Researcher: The target is dynein light chain roadblock: QAEVEETLKRLQSQKGVQGIIVVNTEGIPIKSTMDNPTTTQYANLMHNFILKARSTVREIDPQNDLTFLRIRSKKNEIMVAPDKDYFLIVIQNPTE

The starting minibinder is: PPPPREIKELVVRIRYGNGDILIVYVYVDFPVDFDKRLLAERILEVLISLFVKPGEKYKGEVLE

The two are predicted to dock like this:
Amino acid sequence: QAEVEETLKRLQSQKGVQGIIVVNTEGIPIKSTMDNPTTTQYANLMHNFILKARSTVREIDPQNDLTFLRIRSKKNEIMVAPDKDYFLIVIQNPTE
Amino acid sequence: PPPPREIKELVVRIRYGNGDILIVYVYVDFPVDFDKRLLAERILEVLISLFVKPGEKYKGEVLE
């Protein structure tokens, strides 16, 4: 609880980080350092993508697992790291 | 002993008609001898289905 909040604050203070969102396995944001509209937009899009990507990986090799995703555009870079209970989404500057 | 596994990087790219580019790096734990190109092509199809709107001009490529 308080330890999770302190961890998010440390990650948010790292160079180039714009925001951090924690999403449960159903795609619902449970923690965020960003405003609600932005949080909802990223959570929905990334949850949909990572579920399909994990399914594709496991369809080809059931003993395999997706480790993480990095999506880079000219506007930002998004990293998504799955865990068994949630997905961690980090939005950061593309120049970093 | 089972064959060694390592983290492999797949890279796929969409170029939109307006010049915008989306690059996706996917990291997976594969056996050393796995042909990752099949997976990369499947991931590109998923990326297109989610990030390209109907009628939008684009070109998708597997980079590695």

Modeller: All structures and effects on binding here are computed predictions, not measurements.

Researcher: What's the verdict on the first round, valine in place of the binder's Tyr27?

Modeller: Unfavourable, with weaker predicted binding. Tyr27, on the binder's second strand, makes backbone hydrogen bonds with target Thr67 and Phe68 and rests against Phe68. The valine variant cannot be placed reliably on the target, so its contacts offer no explanation. The starting design remains the baseline.

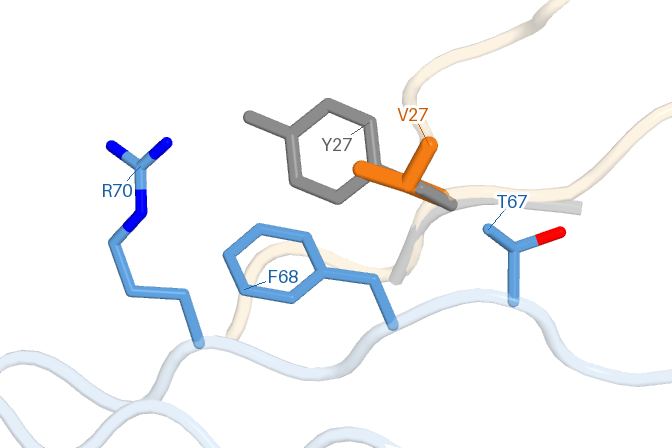
Valine (orange) in place of binder Tyr27 (gray), with target Thr67, Phe68 and Arg70 in blue. Dashes in these pictures mark polar contacts in a single prediction; the text counts only contacts that most of the models share.

Researcher: Does aspartate in place of the same Tyr27 compromise binding?

Modeller: No, it is predicted to roughly match the baseline. Aspartate keeps the backbone pairing and the contact with target Phe68, and adds a backbone hydrogen bond to Thr67. The aromatic ring therefore seems dispensable, but with no gain, tyrosine stays.

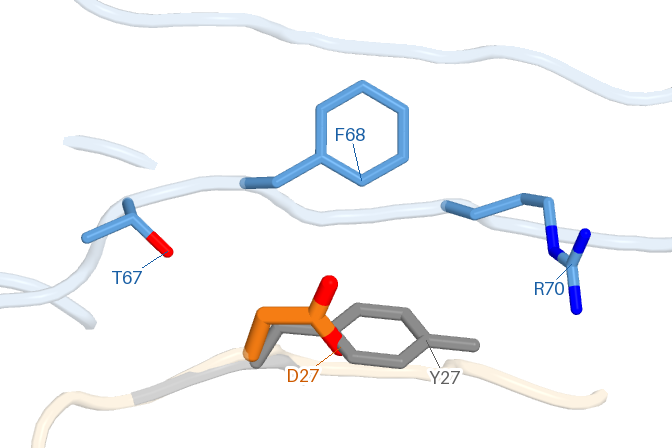
Aspartate in place of binder Tyr27, beside target Thr67, Phe68 and Arg70.

Researcher: With aspartate in place of Ile21, does the binder hold the target less well?

Modeller: No, it is predicted to bind better. Both residues, on the second strand, only graze target Arg72, Ser73 and Lys74, so direct contacts don't explain the gain. A negative charge may suit that positively charged stretch from a distance. Asp21 joins the baseline.

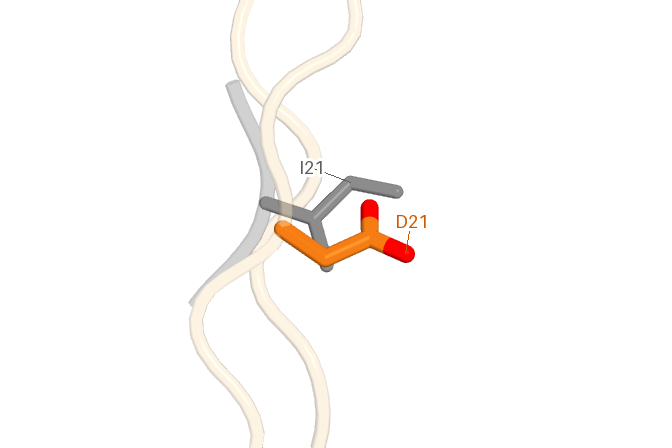
Aspartate in place of binder Ile21, with no target residue close enough to be drawn.

Researcher: Evaluate leucine in place of the binder's Phe51.

Modeller: It is expected to underperform the new baseline. From the binder's helix, Phe51 reaches target Leu45, Met46 and Phe49. Leucine keeps only Leu45, and binder Val24 also loses its contact with target Phe49. The smaller side chain apparently covers too little of this hydrophobic patch, so Phe51 stays.

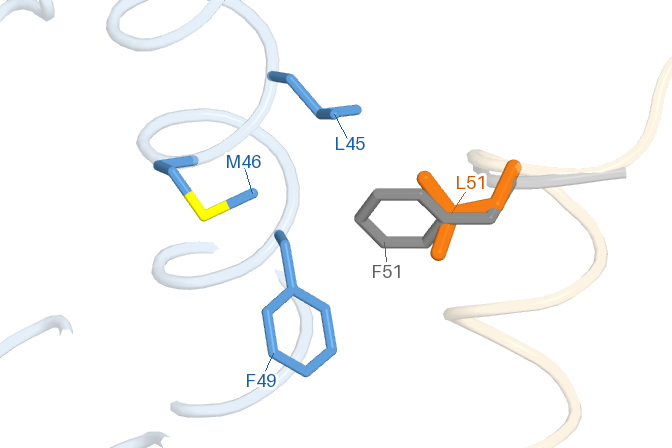
Leucine in place of binder Phe51, with target Leu45, Met46 and Phe49.

Researcher: Does histidine in place of Leu47 reduce the binder's hold on the target?

Modeller: Yes, the modelled hold is greatly reduced. Leu47, also in the helix, sits against target Phe49, which histidine hardly reaches, and binder Leu50 loses contact with target Lys52. A polar ring is probably a poor partner for the nonpolar phenylalanine. Leucine is retained.

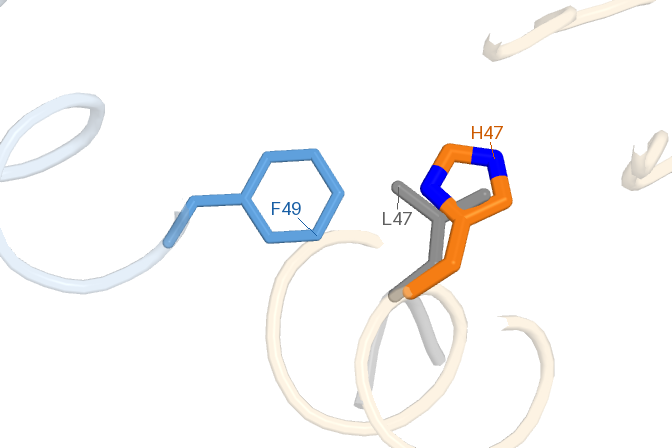
Histidine in place of binder Leu47, next to target Phe49.

Researcher: Should I expect glutamine in place of the binder's Val24 to leave binding intact, or change it?

Modeller: Change it, much for the worse in the prediction. Val24 projects from the second strand onto target Phe49 and Ile71. The glutamine variant yields no trustworthy arrangement of the complex, perhaps because burying an amide among hydrophobic side chains is costly. Val24 stays.

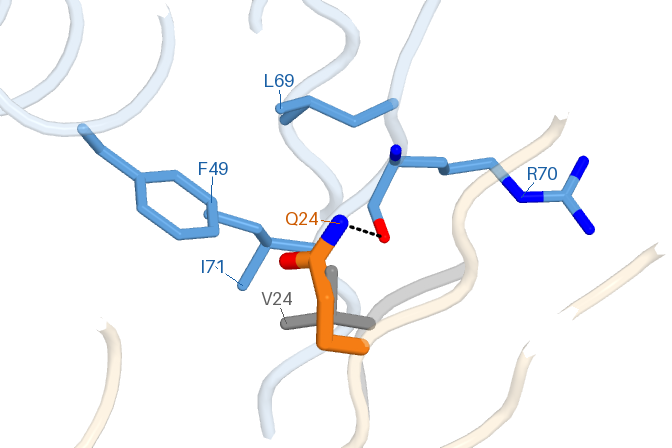
Glutamine in place of binder Val24, with target Phe49, Leu69, Arg70 and Ile71.

Researcher: What's the verdict on leucine in place of the binder's Ile7?

Modeller: Neutral, with predicted binding essentially unchanged. Ile7, on the first strand, only brushes target Thr67. Leucine settles against it more fully, but that extra contact seems to be worth little, and the baseline keeps isoleucine.

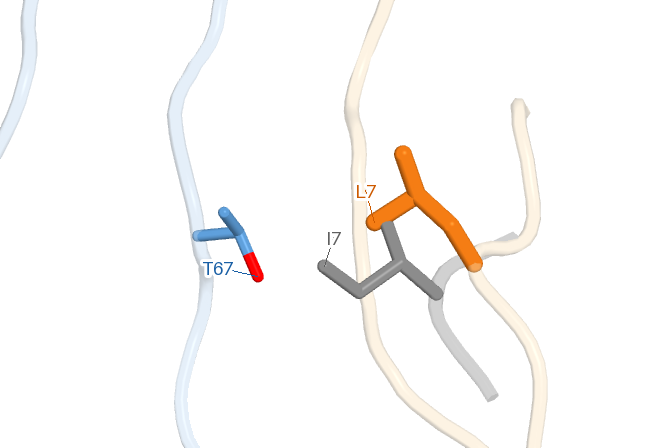
Leucine in place of binder Ile7, near target Thr67.

Researcher: Does arginine in place of the binder's Tyr27 compromise binding relative to the baseline?

Modeller: No, the two come out about level in the prediction. Arginine preserves the backbone hydrogen bonds to target Thr67 and Phe68 and still lies against Phe68. Since both an acidic and a basic residue are tolerated, charge appears to matter little here. Tyrosine remains.

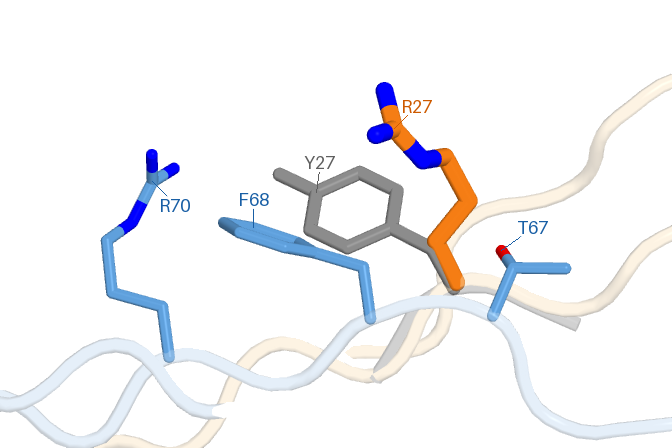
Arginine in place of binder Tyr27, with target Thr67, Phe68 and Arg70.

Researcher: Does the variant with asparagine in place of the binder's Leu39 bind less well?

Modeller: No, it is predicted to bind about as well. Leu39, in the helix, meets target Thr56, Val57 and Ile60, whereas asparagine meets only Ile60. Binder Leu38 and Arg42 gain contact with that isoleucine, while binder Phe34 loses it and Arg42 gives up its salt bridge to target Glu59. The gains may offset the losses. The baseline is unchanged.

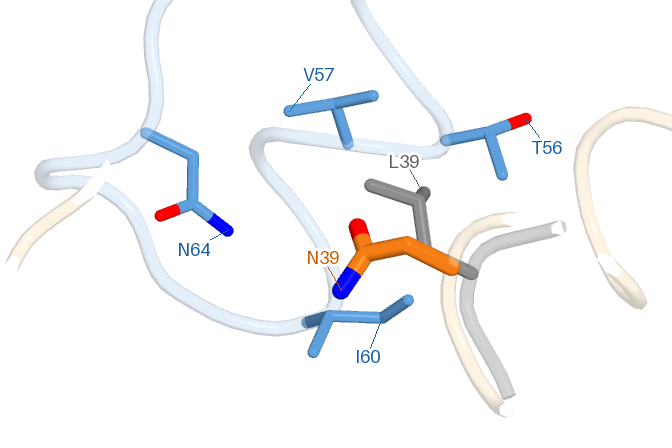
Asparagine in place of binder Leu39, with target Thr56, Val57, Ile60 and Asn64.

Researcher: Evaluate isoleucine in place of the binder's Tyr27.

Modeller: It is predicted to fall short of the baseline, so tyrosine stays. Isoleucine keeps the backbone hydrogen bonds and the contact with target Phe68, and even adds packing against Thr67, so the contacts don't account for the drop. However, isoleucine and valine both branch at the beta carbon, unlike tyrosine, aspartate and arginine. Such branching usually suits strands, but bulk beside the backbone may fit badly at this spot.

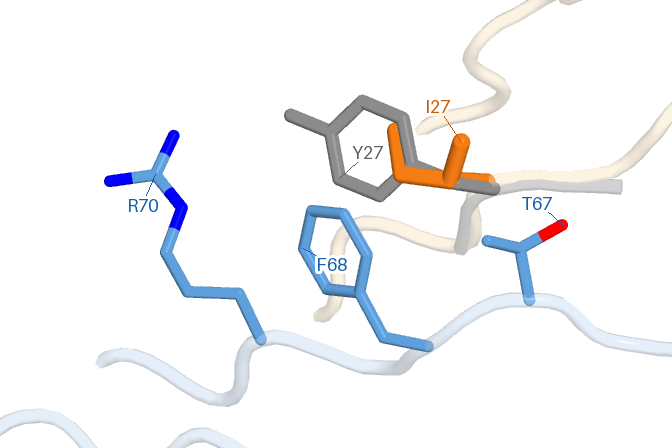
Isoleucine in place of binder Tyr27, alongside target Thr67, Phe68 and Arg70.

Researcher: Does valine in place of Ile43 loosen the binder's hold?

Modeller: Yes, the computed hold is weaker. Ile43, in the binder's helix, fits against Ala53 and Thr56 on the target's helix. Valine, a carbon shorter, loses Ala53 and only skims Thr56, probably leaving a gap between the helices. Ile43 is kept.

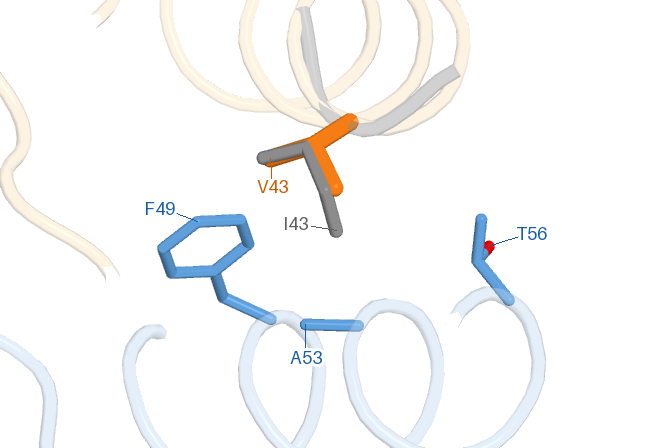
Valine in place of binder Ile43, facing target Phe49, Ala53 and Thr56.

Researcher: Should I expect methionine in place of the binder's Arg42 to change binding?

Modeller: Yes, the predicted change is for the worse. From the helix, Arg42 leans on target Thr56 and forms a salt bridge with Glu59. Methionine contacts target Thr56 and Ile60 but has no charge. Losing the positive charge may be the cost, although the bridge itself disappears without penalty in the Leu39 round. Arginine stays.

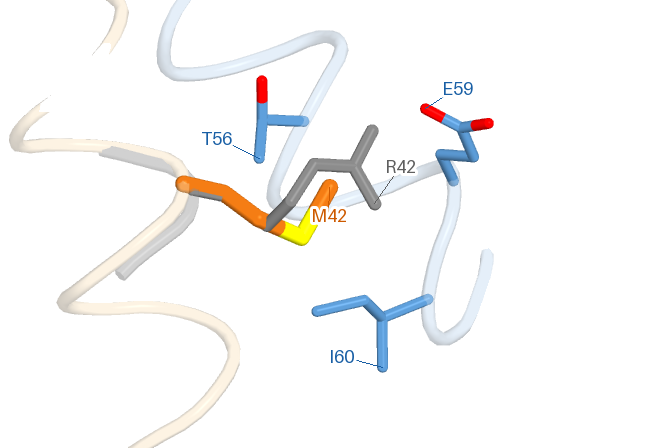
Methionine in place of binder Arg42, with target Thr56, Glu59 and Ile60.

Researcher: What's the verdict on phenylalanine in place of the binder's Leu50?

Modeller: Favourable: predicted binding improves. At this helix position, both side chains contact target Asn48, Phe49 and Lys52. With no new partner, the likely explanation is that the broader ring covers the same surface more fully, including the lysine's hydrocarbon stem. Phe50 joins Asp21 in the baseline.

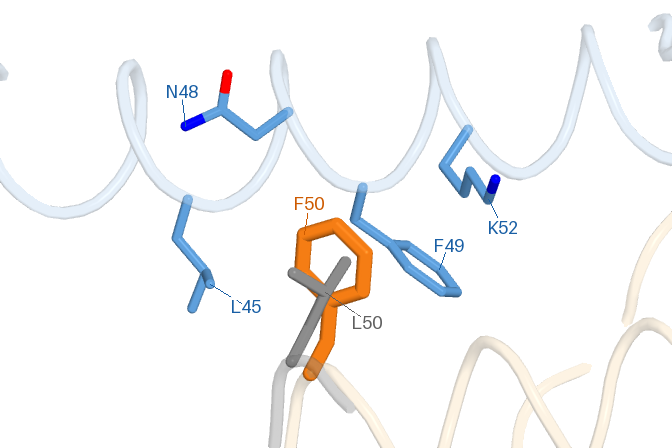
Phenylalanine in place of binder Leu50, with target Leu45, Asn48, Phe49 and Lys52.

Researcher: Does alanine in place of the binder's Asp20 compromise binding?

Modeller: Yes, severely, according to the prediction. Asp20, on the second strand, lies against target Lys74 and forms a salt bridge with it. Alanine makes no lasting contact with the target, which suggests that the charge pair anchors this end of the strand. Asp20 is retained.

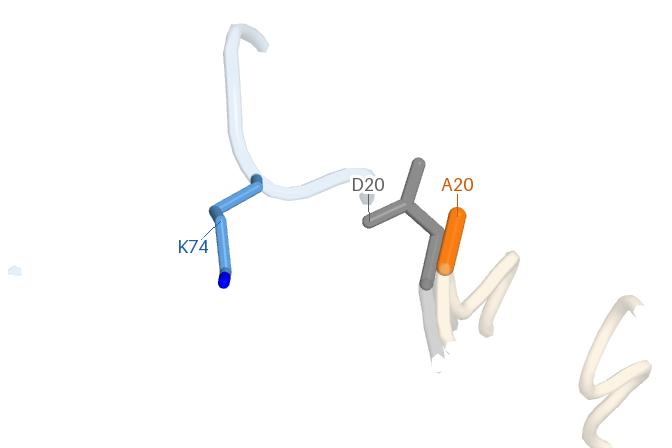
Alanine in place of binder Asp20, near target Lys74.

Researcher: Does the variant with alanine in place of the binder's Phe30 bind less well than the baseline?

Modeller: No, it is predicted to bind far better. At the other end of the second strand, alanine contacts target Asn64 as phenylalanine does, and binder Val28 now reaches Asn64 too. Removing the bulky ring may let the strand settle against this polar target loop, though the change in contacts is modest for so large a gain. Ala30 is carried forward.

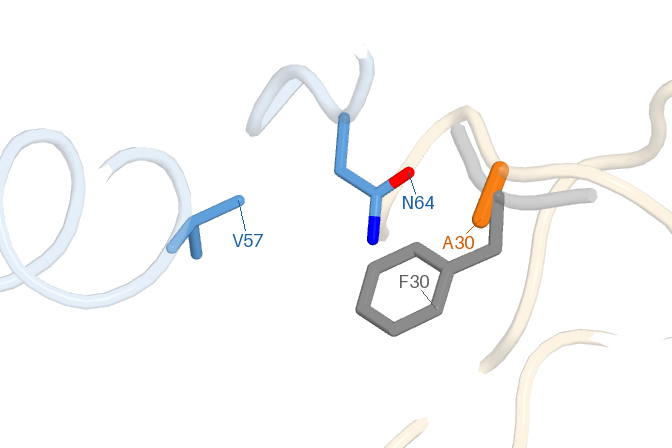
Alanine in place of binder Phe30, with target Val57 and Asn64.

Researcher: Evaluate lysine in place of the binder's Arg42 against that baseline.

Modeller: It is expected to perform about the same. In this baseline, Arg42 has only glancing contact with target Thr56, Glu59 and Ile60. Lysine likewise grazes Thr56 and Ile60, while binder Val28 loses target Asn64. Taken with the methionine result, this suggests that positive charge matters more than a specific contact. Arginine remains.

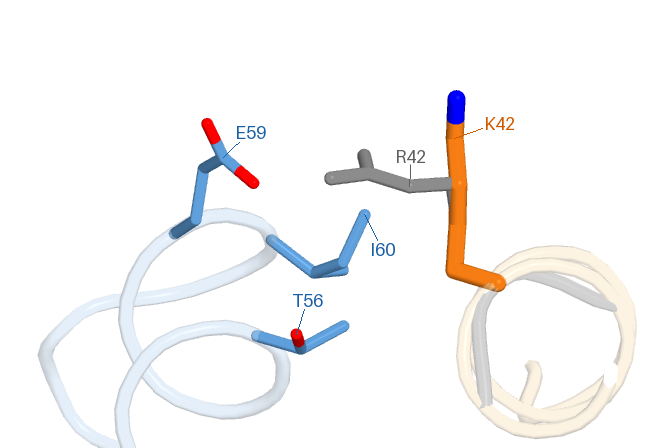
Lysine in place of binder Arg42, beside target Thr56, Glu59 and Ile60.

Researcher: Does lysine in place of Ile7 reduce how well the binder holds on?

Modeller: Yes, the predicted hold is reduced, so Ile7 stays. Its light touch on target Thr67 disappears. Binder Asp20, Val28 and Phe34 also lose packing against target Lys74, Asn64 and Ile60, respectively, while binder Val26 gains target Leu69 and binder Pro31 gains target Gln63. Since leucine is tolerated, a nonpolar residue here may help keep the binder seated.

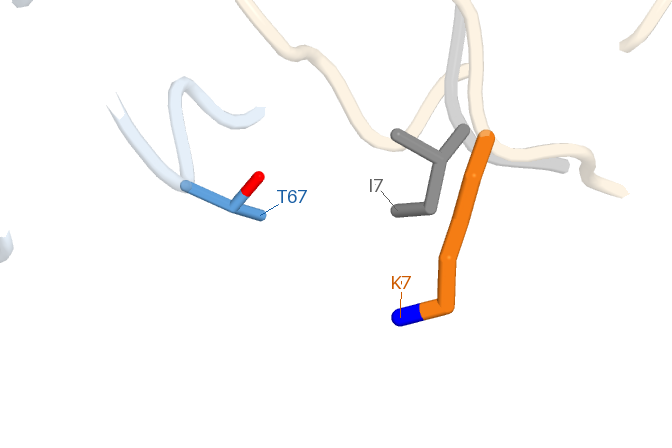
Lysine in place of binder Ile7, with target Thr67.

Researcher: Which design comes out best overall?

Modeller: The one with aspartate in place of Ile21, phenylalanine in place of Leu50 and alanine in place of Phe30. It is predicted to bind far better than the start, with a confidently modelled interface.

Its sequence is: PPPPREIKELVVRIRYGNGDDLIVYVYVDAPVDFDKRLLAERILEVLISFFVKPGEKYKGEVLE

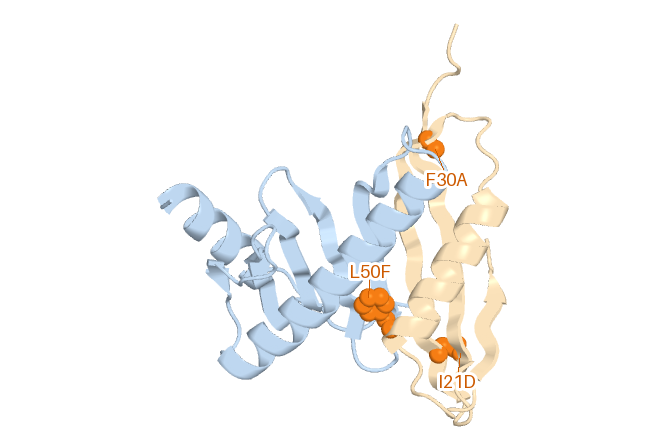
The whole final complex, with the target in pale blue, the binder in pale orange and the substituted side chains Asp21, Ala30 and Phe50 as orange spheres.

Researcher: What does this target want from a binder?

Modeller: The predictions favour a strand that pairs with the target's own, backed by a helix with a hydrophobic face. Binder Ile23, Tyr25, Tyr27 and Asp29 supply backbone hydrogen bonds along the target strand from Asp65 to Arg72. At one end, acidic residues at binder positions 20 and 21 suit the region around target Lys74. At the other, a small residue at binder position 30 suits the loop at target Asn64.

Target Phe49 is best surrounded by nonpolar binder side chains: valine at 24, leucine at 47 and aromatic rings at 50 and 51. Further along, isoleucine at binder position 43 reaches target Ala53 and Thr56, and a positive charge seems preferable at binder position 42. Position 39 is more forgiving, accepting asparagine as well as leucine.

On the binder, the predictions argue most strongly against polar residues at 24 and 47, losing the acid at 20, and a bulky ring at 30. They also disfavour smaller side chains at 43 and 51, beta-branched ones at 27, methionine at 42 and lysine at 7.